# Shaping a nanobody against a Mesorhizobium helix-turn-helix regulator

The target is a helix-turn-helix transcriptional regulator from Mesorhizobium, or possibly one domain of it: MTKVEHLTPHQSREARRLLNWSRVRLAVKSSLGEGTIGDFENGRRIPRSWKLAAMRQALEGAGVVFAVGGPKLSDPPKGEAGTATPDG

The starting binder is a 121-residue nanobody: QVQLQESGGGLVQAGGSLRLSCAASGTINSDSITGWYRQAPGKEREFVAAITRRGNTDYADSVKGRFTISRDNAKNTVYLQMNSLKPEDTAVYYCAVLNFSGRSGDATFYWGQGTQVTVSS

Co-folded model of the target and the binder:
């Protein structure tokens, strides 16, 4: 079984910019350390695949679509819990 | 395990100020993130503010410029200074800590019991 890395540093930064999210917001939404995200986005370290998946899932849950030409916003899912408010 | 004790809630007139405190005990990783969330009657719990151990902050748009999150690392305590309070800020405010294991980075949210903030017009 082959695991493919989907999220790149540039995609993560661009997605956050589209959402107007700080690294702290992505950290909370993905349940990862802010330093982990920073190291990834600055090219210092590639996290394990489950961490990359968690970041991608958080960004997609907020409405980002990772298309061939780069990330873009979609309409957020209507009525879905947790997309605009963090849950504990 | 992490234990959280909140204080500082109460009744205040619109335009007034309150300061919430969240004292944490237990083992907390240096990567932990502490935040405040709130839940008004009939609404979903929403993010208010968060702070990292290094002092990096994030705020919900609805409170930016009015609320300030800060921390005192020596006391292991996080504060939420709430200024220019509005009736729509009325909610139960919850302190939360996102803590990490040192090995896999697995995260656990710990929650306080909540403190009521009521802003009268």
């Amino acid at each position: 079984m082959t695991k493919v890395e989907h999220l790149t540093p540039h995609q993560s930064r661009e997605a956050r910019r589209l959402l107007n999210w700080s690294r702290v917001r992505l950290a909370v939404k993905s349940s990862l350390g802010e330093g982990t995200i920073g190291d990834f986005e600055n090219g210092r370290r590639i996290p394990r695949s489950w961490k990359l998946a968690a970041m991608r899932q958080a960004l997609e849950g907020a409405g980002v679509v990772f298309a061939v030409g780069g990330p873009k916003l979609s309409d957020p899912p209507k009525g879905e819990a947790g997309t605009a408010t963090p849950d504990g | 395990q992490v234990q959280l004790q909140e204080s500082g809630g109460g009744l205040v007139q619109a335009g007034g100020s309150l300061r919430l405190s969240c004292a944490a005990s237990g083992t907390i990783n240096s990567d932990s993130i502490t935040g405040w969330y709130r839940q008004a009657p009939g609404k979903e719990r929403e993010f208010v503010a968060a702070i990292t151990r290094r002092g990096n902050t994030d705020y919900a748009d609805s409170v930016k410029g009015r609320f300030t999150i800060s921390r005192d690392n020596a006391k292991n305590t996080v504060y939420l200074q709430m200024n220019s309070l509005k009736p729509e800020d009325t909610a139960v405010y919850y302190c939360a800590v996102l803590n990490f294991s040192g090995r896999s980075g697995d995260a656990t949210f710990y929650w306080g019991q909540g403190t009521q903030v009521t802003v009268s017009s």

The site comprises the target's helical residues V24, R25, A27, V28, K29 and E34, along with N20, W21, S22, S31, L32 and G33 in loops. It offers a valine-rich surface with opposite charges nearby. The nanobody approaches with all three CDR loops and framework residue F47. Numbering runs sequentially along each chain and follows no antibody scheme.

Every structure here is computed, and each change in binding reflects a model's assessment of that variant's interface, with nothing measured. The starting binder serves as the current lead until a variant surpasses it.

## CDR3 and CDR2 across the site

We begin in CDR3 with D to E at position 106, where the aspartate has no steady contact with the target. The predicted effect is neutral, so the current lead stays. The glutamate, one methylene longer, just grazes the target's W50, apparently too lightly to matter.

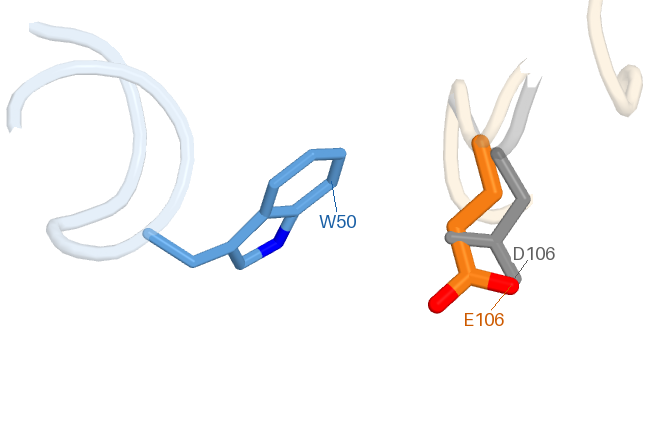
D to E at position 106 beside the target's W50, with the old side chain gray, the new one orange and target residues blue. In every panel, a dashed line is a polar contact in that particular model; the text counts only contacts that most of the models share.

Next come two CDR3 swaps together, L to V at position 98 and A to L at position 107. Both original residues rest against the target's S31. The predicted effect is strongly negative, and the model cannot place the binder with confidence. Valine may fall short of the surface, or leucine may crowd a space that suits alanine, but this pair cannot tell us which.

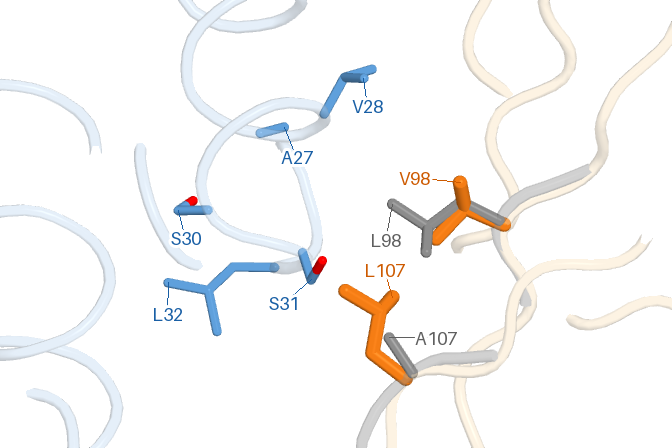
L to V at position 98 and A to L at position 107, laid onto the earlier pose near the target's V28, S31 and L32.

Another variant combines D to W at position 58 with F to V at position 100. In CDR2, D58 hydrogen-bonds to the target's S22, lies against V24 and R25, and forms a salt bridge with R25. In CDR3, F100 covers the target's S31, L32 and G33. The predicted effect is again very negative, with no reliable pose. Losing a charge pair and losing a broad aromatic face are both plausible causes.

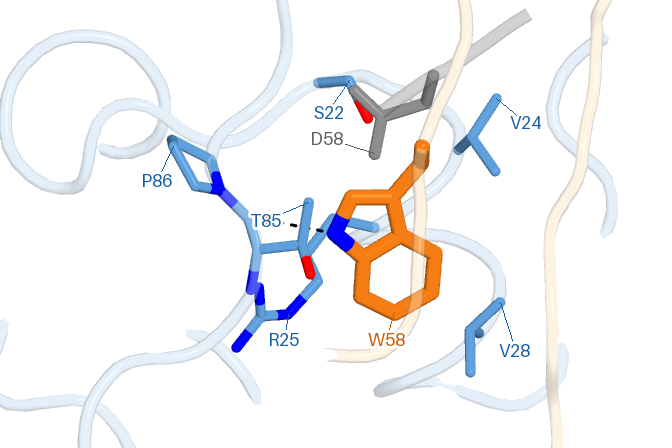
D to W at position 58, with the target's S22, V24, R25 and V28.

Returning to the aspartate that makes no steady contact, we try D to F at position 106. This has a large negative predicted effect and leaves the binding mode uncertain. The contacts do not explain it. Perhaps exchanging a charge for a bulky hydrophobic ring changes how CDR3 folds.

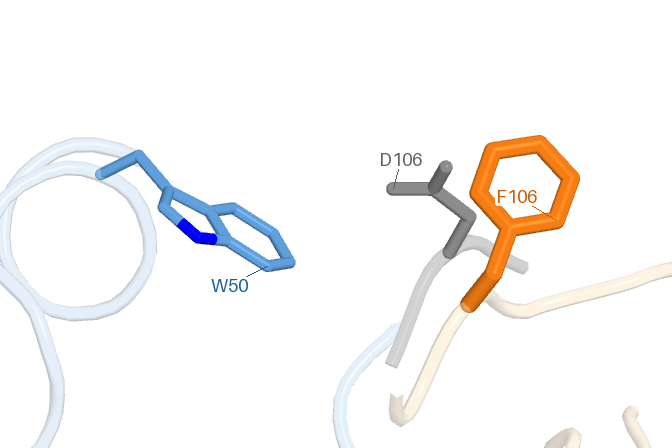
D to F at position 106, with the target's W50.

L to I at position 98 alters the shape of a side chain that touches the target's S31 while keeping its size. The predicted effect is sharply negative, and no dependable complex emerges. Isoleucine, like valine, branches right next to the backbone, whereas leucine branches one carbon farther out. The fit probably depends on that geometry as well as on hydrophobicity.

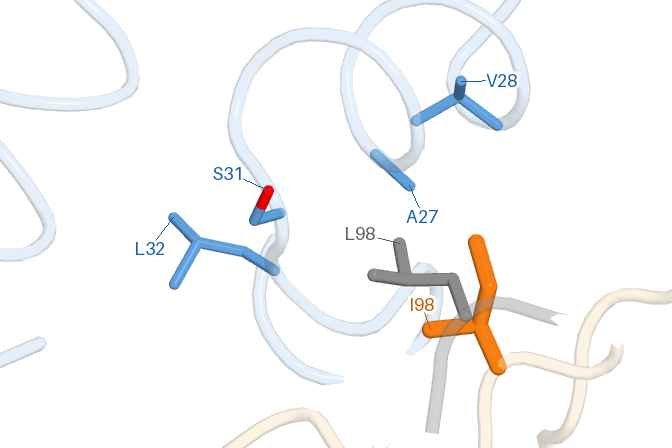
L to I at position 98, among the target's A27, V28, S31 and L32.

Now N to S at position 56 is paired with F to Y at position 109. The binder's N56 hydrogen-bonds to the target's E34, while F109 brushes V28 and S31. Together they have essentially no predicted effect, and neither is kept. The serine only skims the target's V24 and E34, and the tyrosine hydrogen-bonds to the backbone of V28. The bond gained may offset the bond lost, or neither may matter much.

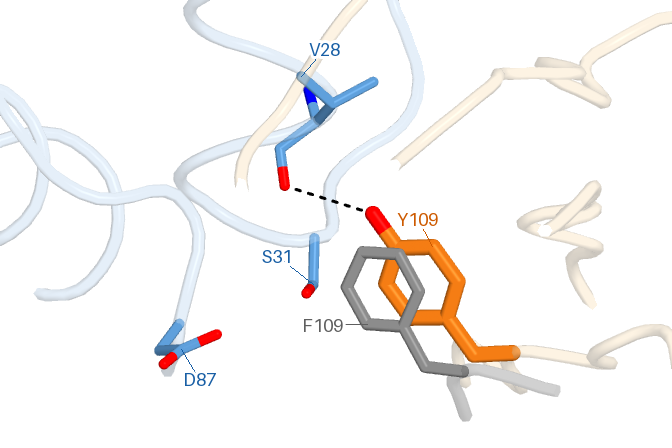
F to Y at position 109, with the target's V28, S31 and D87.

## The surface around the target's V24 and R25

D to A at position 58 trims away the carboxylate that engages the target's S22 and R25. The predicted effect is heavily negative, and the model no longer settles on a pose. Alanine adds no bulk, so the likely cause is the missing salt bridge and hydrogen bond.

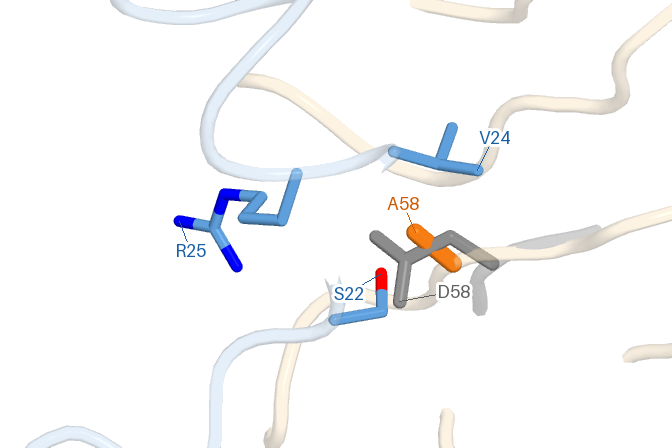
D to A at position 58, facing the target's S22, V24 and R25.

D to Y at position 58 replaces the same partner of the target's S22 and R25 with a hydroxyl-bearing ring. Here too the predicted effect is strongly negative, and the placement is unreliable. Tyrosine can form hydrogen bonds and stack against arginine, but those abilities seem a poor substitute for a compact negative charge.

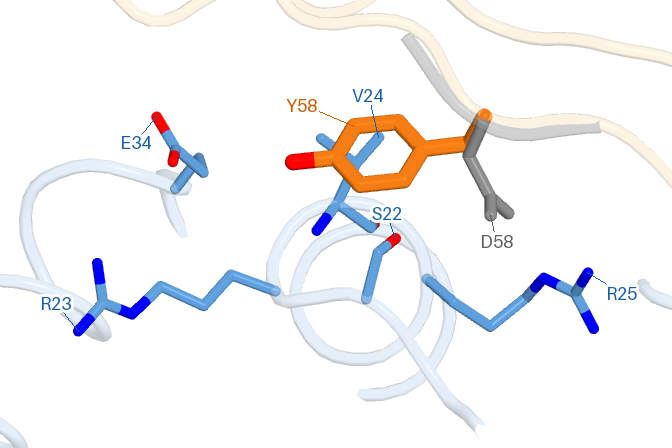
D to Y at position 58, laid onto the earlier pose near the target's S22, V24 and R25.

The following variant repeats D to Y at position 58 and adds I to V at position 33, shortening a CDR1 residue that contacts the target's A27 and V28. Its predicted effect is far into the negative, again without a trustworthy pose. The tyrosine does this much on its own, so we learn little about the valine.

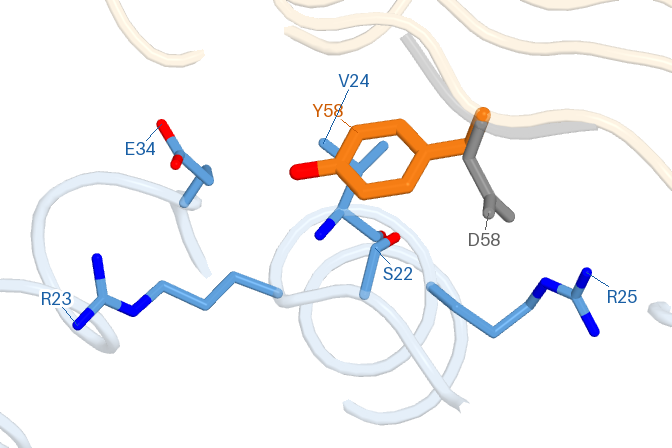
D to Y at position 58 in the paired variant, laid onto the earlier pose by the target's S22, V24 and R25.

A to L at position 50 enlarges a CDR2 residue that only lightly meets the target's V24. A large negative predicted effect follows, and the binder has no well-defined placement. A light contact does not guarantee spare room. Leucine may push against the target or against neighboring binder side chains.

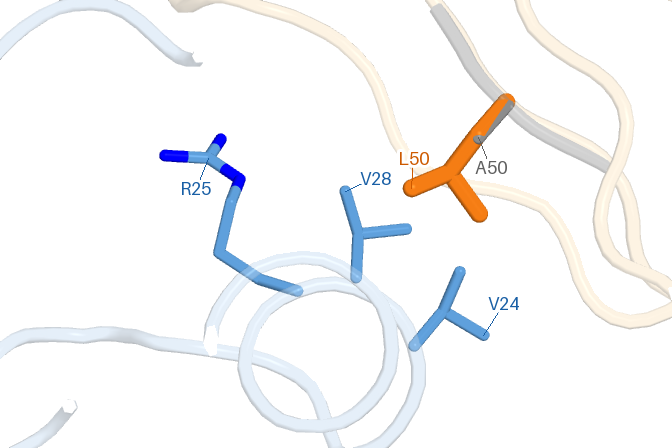
A to L at position 50, laid onto the earlier pose beside the target's V24, R25 and V28.

## CDR3 and CDR1 near the target's V28 and S31

F to E at position 100 changes the ring lying over the target's S31, L32 and G33. The predicted effect is severely negative, with the pose left unresolved. Glycine leaves the target's backbone exposed, which suits a flat ring. Glutamate probably gives up that packing and brings a charge that is costly to bury.

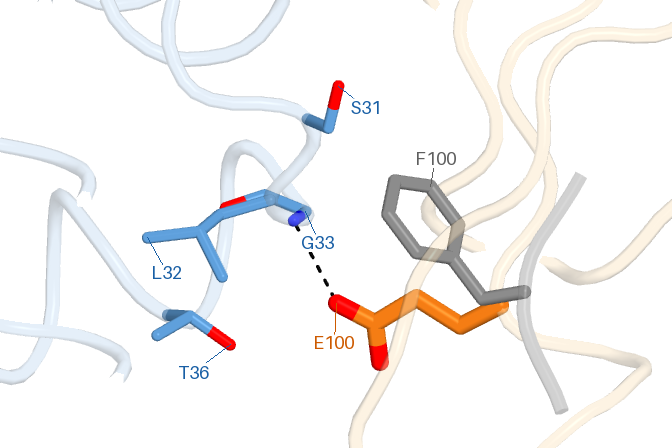
F to E at position 100, with the target's S31, L32, G33 and T36.

A to G at position 107 removes the methyl group from a residue that sits against the target's S31. The predicted effect is positive, and this variant becomes the current lead. G107 forms a backbone-to-backbone hydrogen bond with S31, and the binder's D106 now rests on the target's W50. Meanwhile, the binder's I33 loses contact with A27, and F100 with S31. Glycine's small size and flexibility likely let the two backbones approach each other.

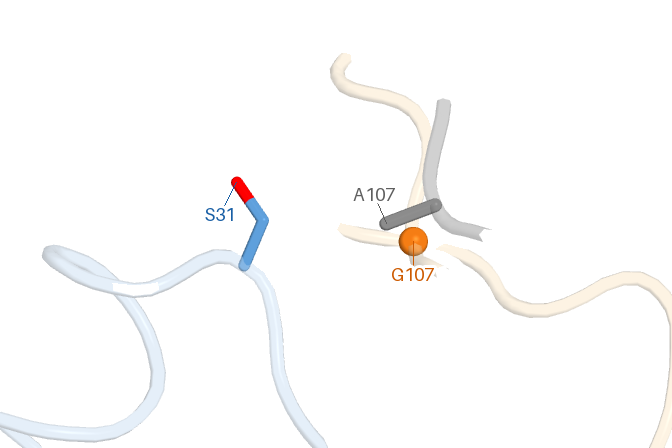
A to G at position 107, next to the target's S31.

With that glycine in place, we revisit D to E at position 106, where the aspartate now touches the target's W50. This time the predicted effect is positive, and the glutamate joins the current lead. E106 keeps the W50 contact, and the binder's L98 gains one with the target's V28. The longer side chain may lie more comfortably along the tryptophan once the loop has moved. The same swap is neutral beside A107, so its value depends on its neighbor.

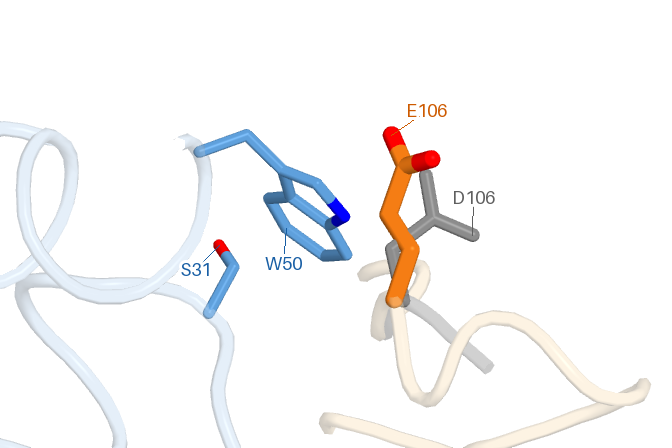
D to E at position 106 near the target's S31 and W50, with the old binder laid onto the new pose.

L to D at position 98 acts on a leucine that now meets both V28 and S31 of the target. The predicted effect is strongly negative, and confidence in the pose disappears. Aspartate branches at the same carbon as leucine, but its charge is ill suited to a valine surface. Given the isoleucine result, this position seems to need both leucine's shape and its nonpolar character.

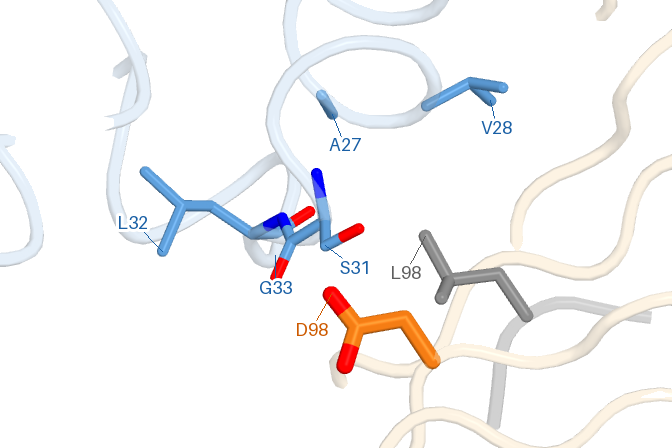
L to D at position 98, with the target's A27, V28, S31 and L32.

I to L at position 33 arrives with S to R at position 104. The binder's I33 contacts the target's V28, and S104 hydrogen-bonds through its backbone to the target's K51. The pair has a large negative predicted effect and yields no convincing complex. Leucine could fit V28 poorly, or arginine could be repelled by the lysine, and the two possibilities remain unseparated.

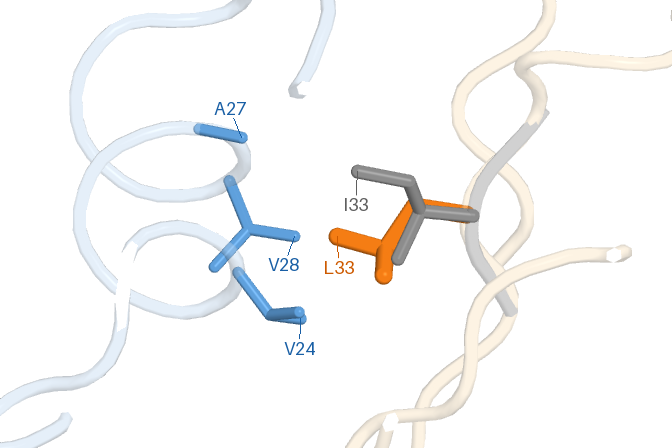
I to L at position 33, laid onto the earlier pose near the target's V24, A27 and V28.

## CDR2 and its neighbors, from the target's E34 to R25

Next, T to N at position 52 accompanies S to D at position 101. In the current lead, T52 lies against the target's V24, and S101 makes no steady contact. The predicted effect is positive, and both swaps are carried forward.

The pose shifts. N52 touches and hydrogen-bonds to the target's E34, which the binder's I33 now also reaches, while D101 still has no steady partner. The binder's N56 loses its bond to E34, G107 its bond to S31, and E106 its contact with W50. An amide is a good hydrogen-bond donor for a carboxylate, making N52 an appealing explanation. However, neither swap is tested alone, and D101 could act through the shape of CDR3.

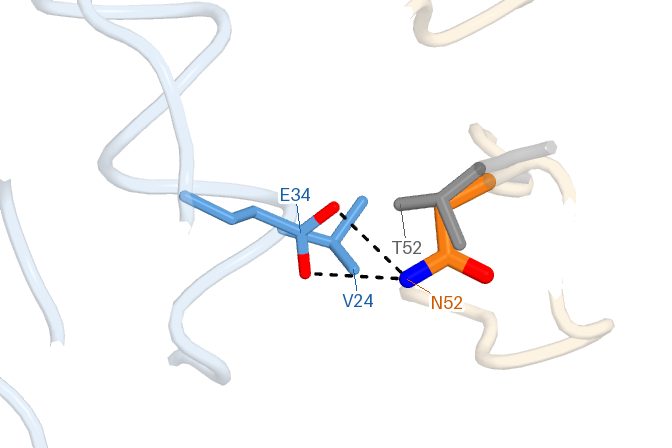
T to N at position 52, with the target's V24 and E34.

I to V at position 33 is now tried by itself, on an isoleucine that spans the target's V24, V28 and E34. The predicted effect is very negative, and the model finds no secure placement. Valine keeps the branching but lacks a terminal methyl group, which suggests that isoleucine's full reach is needed here.

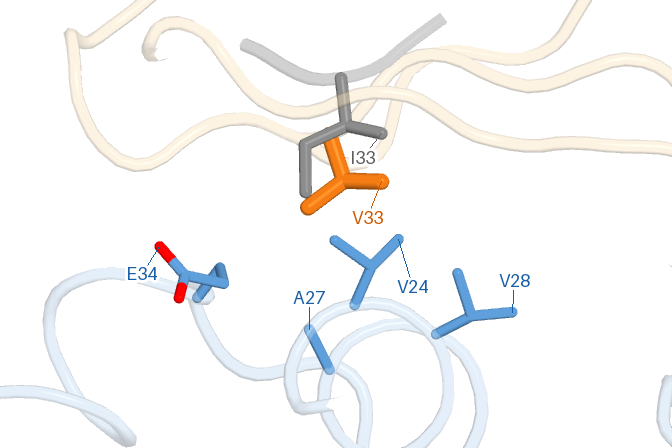
I to V at position 33, among the target's V24, A27, V28 and E34.

N to K at position 52 is combined with D to E at position 58. The binder's N52 bonds to the target's E34. D58 bonds to both the side chain and backbone of the target's S22, touches V24 and pairs with R25. The predicted effect is steeply negative, leaving the pose in doubt. Both new charges complement their intended-looking partners, E34 and R25, but the longer side chains may overshoot them. Either swap could be responsible.

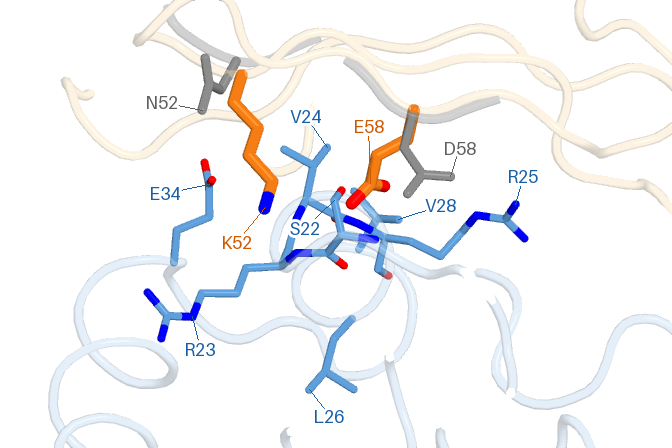
N to K at position 52 and D to E at position 58, laid onto the earlier pose near the target's S22, R25 and E34.

Y to N at position 59 changes a residue whose backbone hydrogen-bonds to the target's R25. The predicted effect is negligible, and the current lead keeps its tyrosine. N59 makes the same bond, as one would expect for a contact that does not use the side chain.

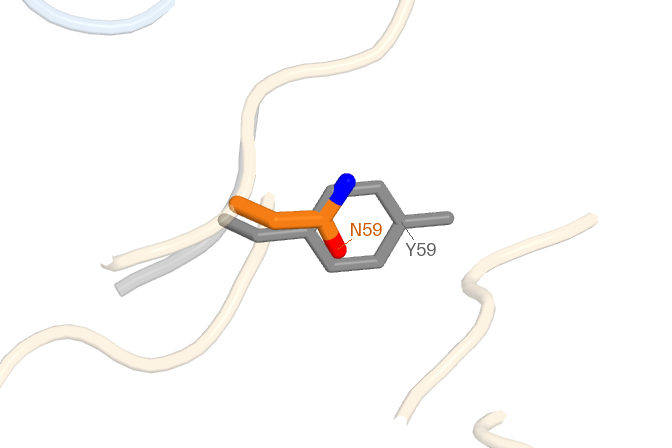
Y to N at position 59, with no target residue close enough to be drawn.

## What this target wants from a binder

The best design overall carries A to G at position 107, D to E at position 106, T to N at position 52 and S to D at position 101. Its interface is confidently modelled, and its predicted binding is far better than the starting nanobody's.

Its sequence is: QVQLQESGGGLVQAGGSLRLSCAASGTINSDSITGWYRQAPGKEREFVAAINRRGNTDYADSVKGRFTISRDNAKNTVYLQMNSLKPEDTAVYYCAVLNFDGRSGEGTFYWGQGTQVTVSS

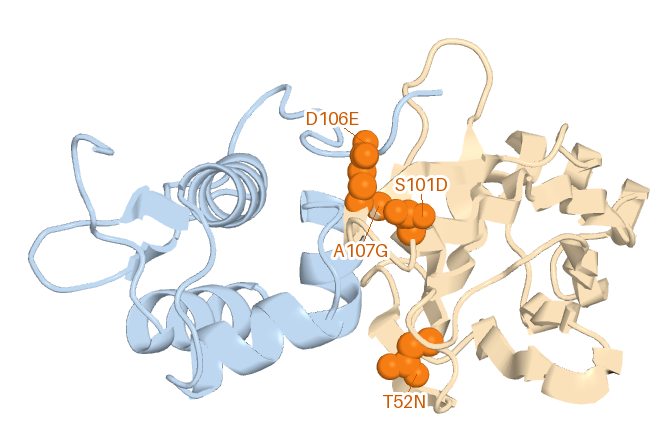
The whole final complex, with the target pale blue, the binder pale orange and side chains that differ from the start as orange spheres.

The predictions favor a closely fitted hydrophobic core with short polar side chains at its edges. The binder's I33, F47, L98 and F109 gather around the target's V28, and F100 lays its ring over L32 and G33. Isoleucine is preferred at position 33 and leucine at position 98, where even close relatives fare badly.

On the polar side, the predictions favor aspartate at binder position 58, which engages the target's S22 and R25. Every variant replacing it falls far behind. Asparagine at position 52 supplies a hydrogen bond to the target's E34, though its benefit is seen only together with D101. Position 59 bonds through its backbone and tolerates a different side chain.

In CDR3, the predictions favor glycine at position 107 followed by glutamate at position 106, although their contacts with the target's S31 and W50 do not survive the later shift in pose. They argue against extra bulk at binder position 50, phenylalanine at 106, a negative charge at 98 or 100, and any assumption that chemically similar residues are interchangeable in the core.